# Side-chain edits in a minibinder against a Flammeovirga DUF4911 protein

The target was a DUF4911 domain-containing protein from Flammeovirga.

Target sequence: MSIYHSLFDLMLGKWMLFHNKNYPSGKILKITTAWIDYLNTYQLSITIQQTEQESTLVRIPLEYDSEDYYIKLLRGSLGVLFDSKEELDEELVSQH

Starting minibinder, 88 residues: MSPRKQRVLELLVKGMTGVARASYRGSNAGMIRVLEETEAELKPVSLKFARLVKELIDIVKGTPLNNAEMHEVIVDYMVELLKKLFAE

Predicted starting complex, target first:
């Protein structure tokens, strides 16, 4: 059993606000990784639910070292995780 | 993974995400408060990991750190705690 699968499971249901504002904010439904040959690196794929009816697949190419991508989520380098929609919404209002 | 090990994992991840949130809001005191809550929740589950978190609290209280420096010290230490947990 992969250590990283256990960590991703604990992040499911959290509410993500990405530092990169081109990515939508919302509830994390799924996190996966895959090697992408033409990029010569791993890609982190995060499914973000913005509304009950709308979700988006966010694809983030990573540096070669595969051990970094779950750490990037935990370190907060990709964005901030909130425990509830209310907390995320409060942050979005304060930022405009 | 044992229920005890799973609970320690849950508490460490909760602490790391709470620290990142406090750091994002610019609150050094908030980061320390999250660590104190993490230590307290760990005590009934693992005295080993509770003591390790207490040592981190003592380090960051004893060192003049700005917000980004404190966050980095905490995250680096807690990543090592995760590695230690998975090595058991």
């Amino acid at each position: 059993m992969s250590i990283y699968h256990s960590l991703f499971d604990l992040m499911l249901g959290k509410w993500m606000l990405f530092h990169n504002k081109n990515y939508p904010s919302g509830k994390i439904l799924k996190i996966t990784t895959a090697w992408i040959d033409y990029l010569n690196t791993y890609q982190l794929s995060i499914t973000i639910q913005q509304t009950e009816q709308e979700s988006t697949l966010v694809r983030i190419p990573l540096e070669y070292d595969s051990e970094d991508y779950y750490i990037k989520l935990l370190r907060g380098s990709l964005g901030v995780l909130f425990d509830s929609k209310e907390e995320l919404d409060e942050e979005l209002v304060s930022q405009h | 993974m044992s229920p005890r090990k799973q609970r320690v994992l849950e508490l460490l991840v909760k602490g790391m995400t709470g620290v990142a949130r406090a750091s994002y809001r610019g609150s050094n005191a908030g980061m320390i408060r999250v660590l104190e809550e993490t230590e307290a929740e760990l005590k009934p589950v693992s005295l080993k990991f509770a003591r390790l978190v207490k040592e981190l609290i003592d380090i960051v209280k004893g060192t003049p750190l700005n917000n980004a420096e404190m966050h980095e010290v905490i995250v680096d230490y807690m990543v090592e705690l995760l590695k230690k947990l998975f090595a058991e």

Nothing here was measured: all structures and effects on binding came from computational prediction.

## Along binder helix 1

The first mutant was R21F, in helix 1. The binder's arginine lay against target V80 and F82, hydrogen-bonded to the L81 backbone and formed a salt bridge with D83. With this edit, the binder was predicted to bind far worse than the starting design. It could no longer be placed reliably on the target, so there were no new contacts to read. A phenyl ring cannot replace either polar interaction, which probably mattered beside this target strand.

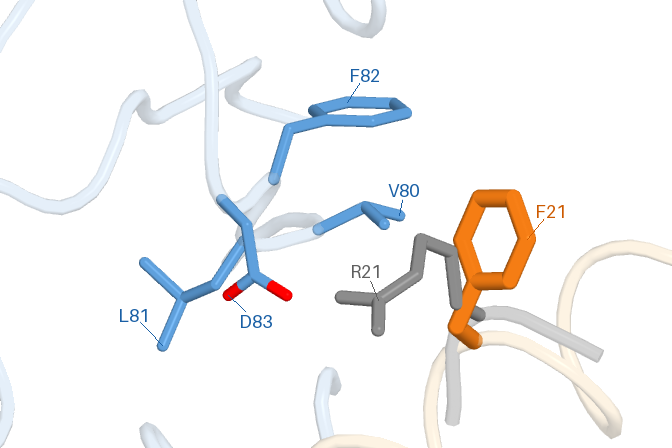
R21F beside target V80, L81, F82 and D83, with the old side chain in gray, the new one in orange and target residues in blue. Dashes in these pictures mark polar contacts in a single prediction; only those that persist from model to model count as bonds in the text.

Q6R changed a glutamine early in helix 1 that only grazed target L10. Following the edit, the complex showed essentially unchanged predicted binding, and Q6 stayed. The arginine brushed target D9 and L10 without forming a salt bridge, so its charge apparently found little use.

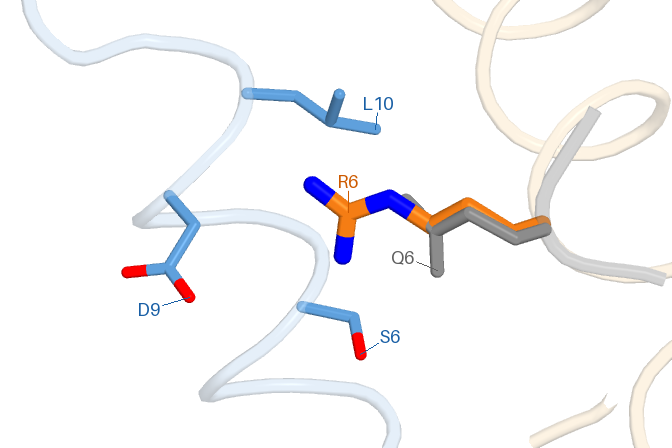
Q6R near target S6, D9 and L10.

E10D shortened a helix 1 glutamate that rested against target L10. When it was modeled, the complex was destabilized, and the edit was dropped. Aspartate hardly reached the leucine. Since the charge was the same, the useful part of glutamate was probably its extra methylene, which offers some nonpolar surface.

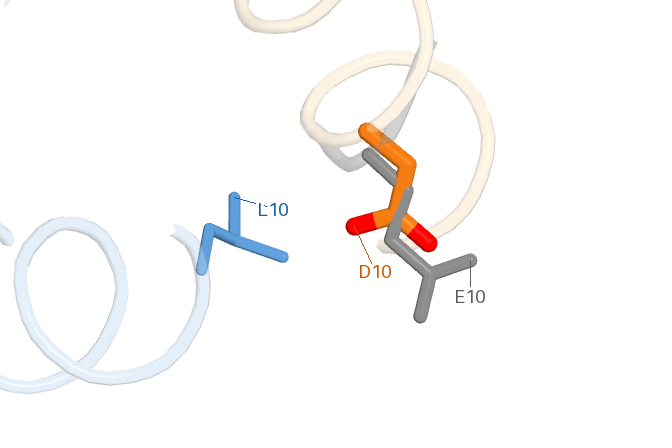
E10D next to target L10.

M16I put a branched side chain in place of the helix 1 methionine that contacted target L74. In this variant, predicted recognition of the target about equaled that of the starting design, so M16 remained. Isoleucine met the same leucine, suggesting that either hydrophobic shape could cover it.

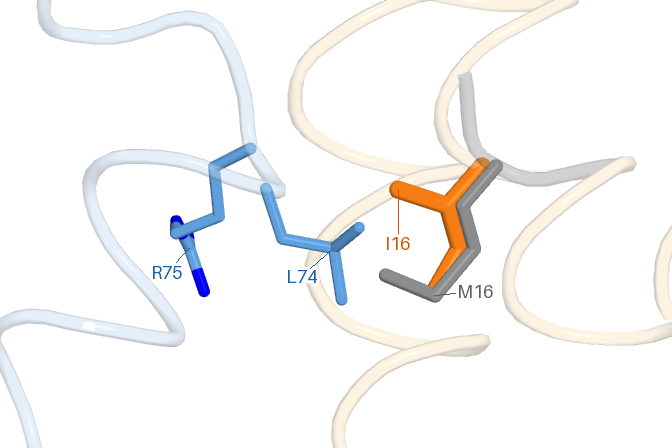
M16I with target L74 and R75.

V13M lengthened another helix 1 residue, a valine that sat against target L10. With methionine there, the binder was expected to bind far worse, and the edit was discarded. No dependable arrangement of the complex emerged, so contacts could not explain the loss. A flexible chain may have been costly to hold in place.

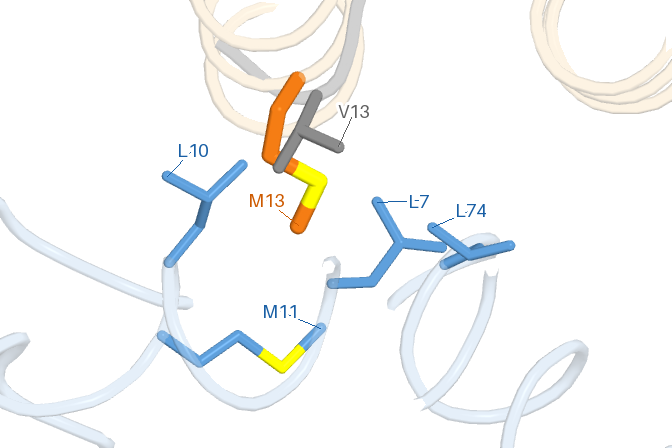
V13M among target L7, L10, M11 and L74.

V13F replaced the same valine, and its contact with target L10, with an aromatic ring. Following this edit, the complex showed improved predicted binding, and the mutant became the working design. F13 kept target L10 and also reached M11 and L74, spanning two target helices. Elsewhere, binder Y24 picked up target L17, while binder R21 lost its V80 contact and D83 salt bridge. Given the methionine result, size alone was an unlikely explanation; a rigid, flat ring probably fitted this hydrophobic patch better.

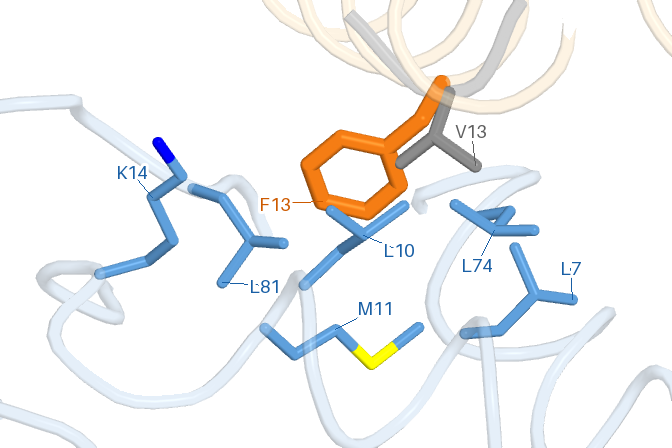
V13F among target L7, L10, M11, K14, L74 and L81.

## Around target R75

V75Q made a polar residue of the helix 4 valine that leaned on target R75. When it was modeled, the complex was stabilized, and the edit joined V13F in the working design. Glutamine lay against the same arginine, so the contacts offered no clear explanation. An amide may simply be a better neighbor for a charged group than valine is.

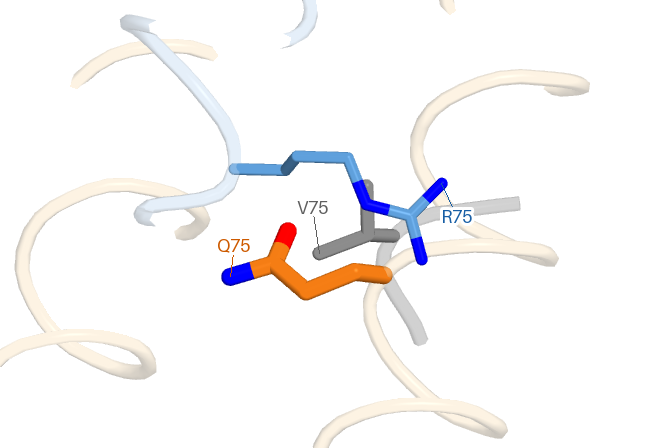
V75Q beside target R75.

Q75Y exchanged that glutamine, still alongside target R75, for tyrosine. In this variant, predicted recognition was poorer than in the working design, which kept Q75. The tyrosine touched target I71, L74 and R75 and hydrogen-bonded to the I71 backbone. However, the salt bridge from binder D76 to target R75 disappeared, as did a hydrogen bond from binder Y24 to target K21. The bulky ring seemed to disturb more than its own contacts repaid.

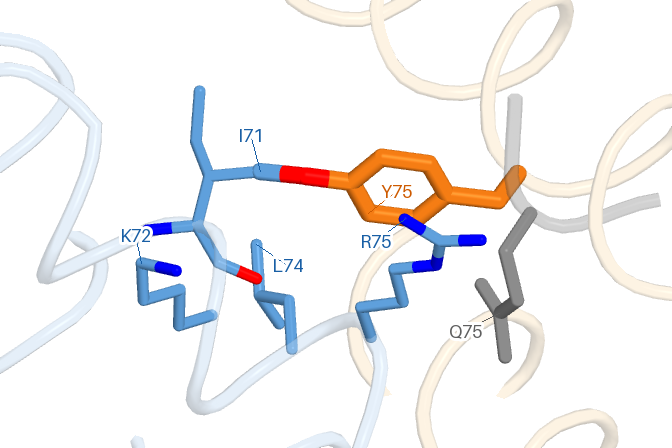
Q75Y with target I71, K72, L74 and R75.

A20E introduced a longer, charged side chain where a helix 1 alanine made only glancing contact with target R75, G76 and V80. With this edit, the binder was predicted to bind far worse, so alanine stayed. Glutamate pressed against target G76 and V80. Binder R21 regained its D83 salt bridge and binder V79 reached R75, but binder F13 lost target K14 and Y24 lost its bond to target K21. The likely cost was crowding a carboxylate against a loop glycine and a valine, with no partner to offset the loss of water.

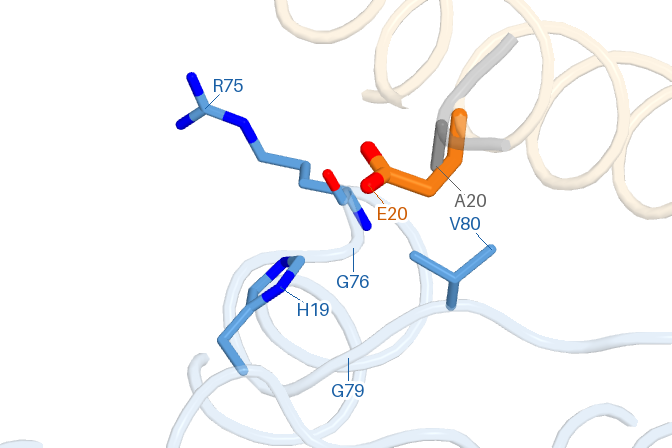
A20E near target H19, R75, G76, G79 and V80.

## The end of helix 4 and the body of helix 1

S46T + F86I paired an edit to a loop serine that had no lasting target contact with one to the helix 4 phenylalanine touching target I3. Following these edits, the complex showed improved predicted binding, and both entered the working design. T46 still had no steady partner, whereas I86 contacted target I3 and Y4. Binder L9 also gained target I3 and S6, and R21 recovered target V80. The smaller side chain at 86 may have let the target's first helix settle closer, although neither edit was tested alone.

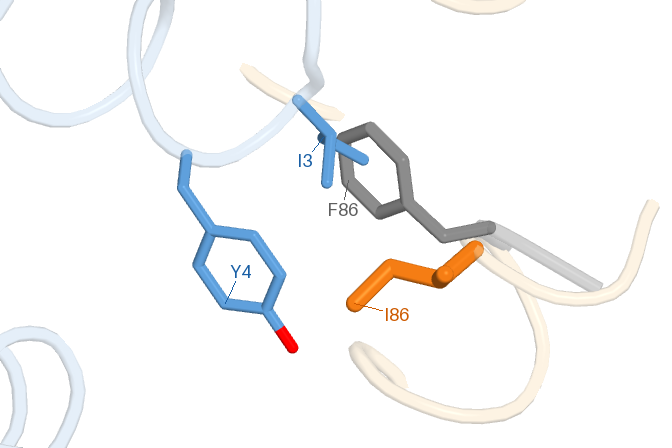
F86I beside target I3 and Y4.

T17Y + I86L changed a helix 1 threonine that skimmed target L74 and L81, together with the isoleucine contacting target I3 and Y4. When the pair was modeled, the complex was strongly destabilized, and neither edit was kept. Y17 lay against target K14, L81 and D83 and hydrogen-bonded to D83, while L86 retained only I3. Binder L9, F13 and L85 lost their contacts with target S6, K14 and I3, respectively. Added bulk at 17, altered branching at 86, or both could have shifted the binder's seating.

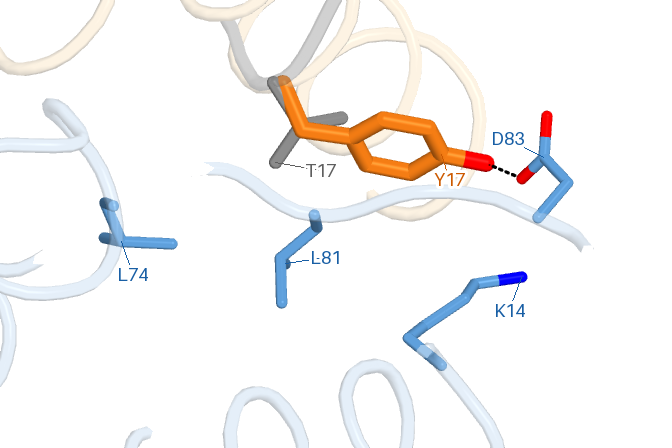
T17Y with target K14, L74, L81 and D83.

Q6Y + M16V altered two helix 1 residues: the glutamine, by then just brushing target S6, and the methionine on target L74. In this variant, computed recognition was poorer than in the working design, and the pair was set aside. Y6 only grazed target S6 and L10, V16 still met L74, and binder L9 lost S6. Valine may have covered the leucine less fully than methionine or isoleucine did, but the tyrosine could equally have been responsible.

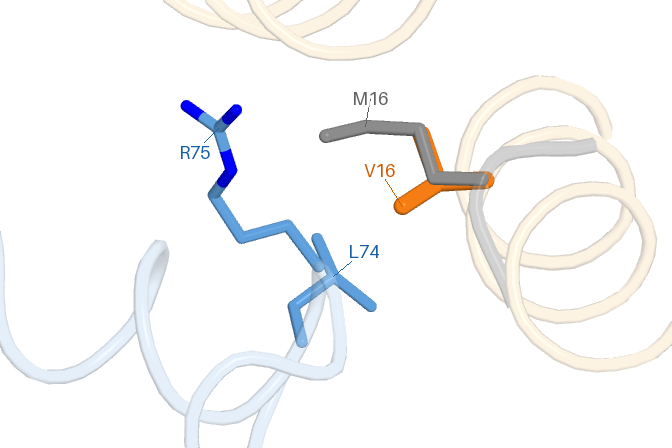
M16V next to target L74 and R75.

## The rim and the outer surface

R25Q + T46S changed a helix 1 arginine that formed a salt bridge with target E91, and returned the noncontacting loop residue to serine. With both edits, the binder was expected to bind about equally well, so the working design stood. Q25 barely reached target F82 and E91, binder Y24 stopped resting against target Q95, and binder R21 regained its D83 salt bridge. The E91 bridge was perhaps dispensable, or its loss was offset by the one regained.

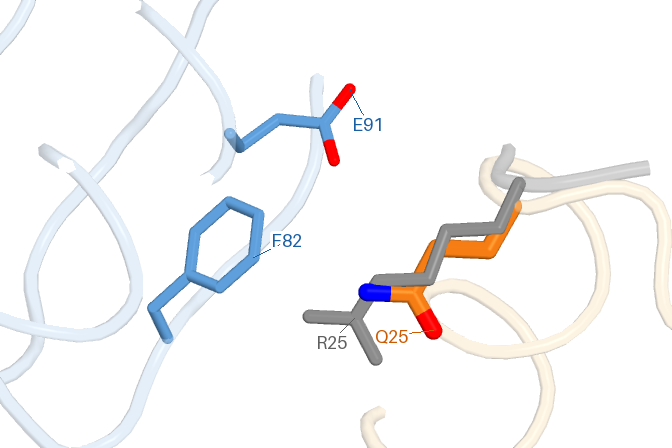
R25Q near target F82 and E91.

E55K reversed the charge of a helix 3 residue with no persistent target contact. Following the edit, predicted binding was about the same, and it was not carried forward. Lysine likewise found no partner, as expected away from the interface. Binder I86 lost target Y4 without evident cost, a reason not to lean too heavily on that contact.

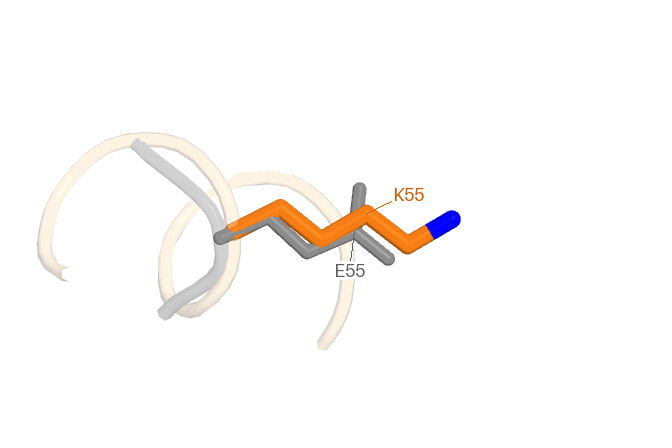
E55K, with no target residue close enough to be drawn.

M1I changed the binder's first residue, which lay in a loop against target I3. When it was modeled, the complex was essentially unaffected, and methionine stayed. Isoleucine kept the I3 contact, so this chain end seemed to accept either hydrophobic side chain.

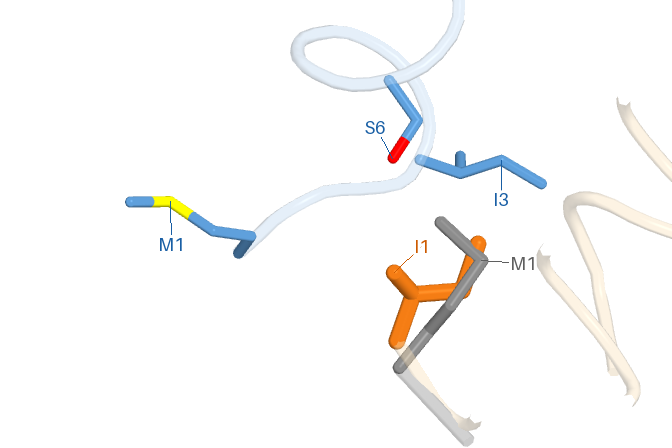
Binder M1I with target M1, I3 and S6.

## Where helix 1 met the target's strands

T17K + R21K placed lysines at the threonine that skimmed target L74 and L81 and at the arginine that covered target V80, L81 and F82 while bonding to the L81 backbone. In this variant, predicted recognition was far poorer than in the working design, and both edits were dropped. K17 contacted target L81 and formed a salt bridge with D83; K21 kept V80 and F82 and paired with target E87, but lost the backbone bond. Binder F13 traded target K14 for L81, while binder M16 touched target R75 and Q75 bonded to its backbone. Losing arginine's hold on L81 would fit the R21F result, and crowding at 17 would fit the mutant containing T17Y, so the cause remained unresolved.

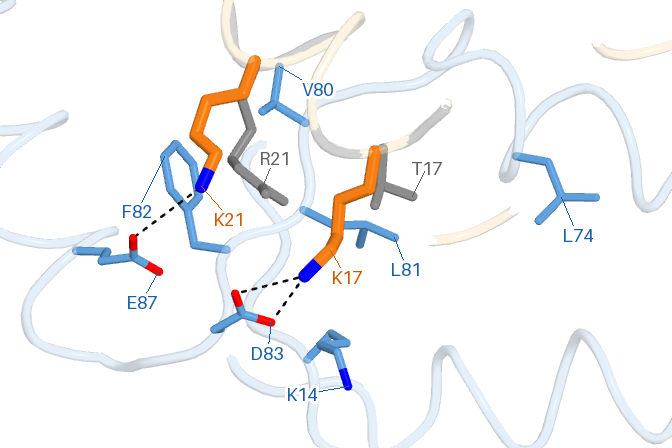
T17K + R21K among target K14, L74, V80, L81, F82, D83 and E87.

Y24F removed the hydroxyl from a helix 1 tyrosine that nestled among target L17, H19, V80, E91 and Q95 and hydrogen-bonded to K21 and Q95. With this edit, the binder was predicted to bind about equally well, and Y24 was retained. Phenylalanine lost the hydrogen bonds and the Q95 contact but kept the rest, suggesting that the ring did most of the work.

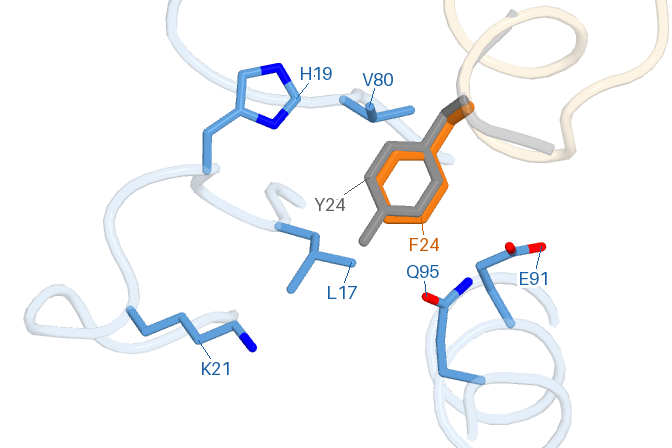
Y24F among target L17, H19, K21, V80, E91 and Q95.

## The whole interface

The best design overall carried V13F + S46T + V75Q + F86I. It was predicted to bind far better than the starting design, and its interface was modeled with confidence.

Final sequence: MSPRKQRVLELLFKGMTGVARASYRGSNAGMIRVLEETEAELKPVTLKFARLVKELIDIVKGTPLNNAEMHEVIQDYMVELLKKLIAE

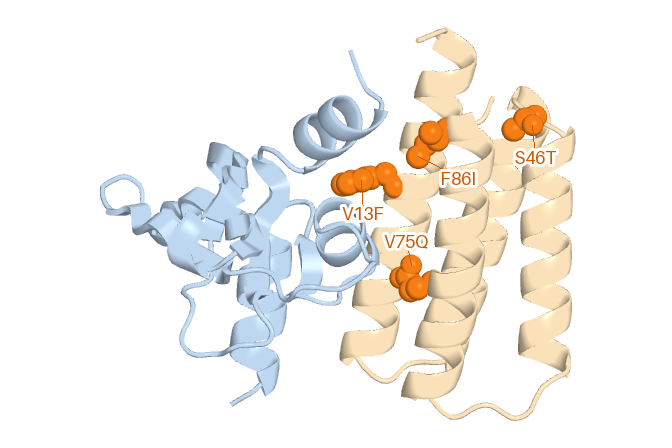
The final complex, with the target in pale blue, the binder in pale orange and side chains that differ from the start as orange spheres.

The predictions favored a binder that engaged this target through helices 1 and 4. On helix 1, that meant a hydrophobic stripe of L9, F13 and M16 over target L10, M11 and L74, with an aromatic ring at 13, methionine or isoleucine at 16, and the full length of glutamate at 10. Toward the target's strands, they favored a small residue at 20, arginine at 21 for the L81 backbone, and an aromatic ring at 24, with or without its hydroxyl. Keeping 17 small looked prudent, though larger residues were tried only in pairs.

On helix 4, the favored design surrounded target R75 with polar and acidic residues: H71, E72, Q75 and D76. Hydrophobic V79 met target I71, and L85 and I86 covered target I3, with the support for isoleucine coming from paired edits.

The predictions argued against methionine at binder position 13, aspartate at 10, glutamate at 20, tyrosine at 75 and replacing R21. The edits tried at 1, 6, 25 and 55 brought no predicted gain. New hydrogen bonds and salt bridges were poor guides by themselves, since several mutants acquired them while losing existing contacts and were predicted to bind worse.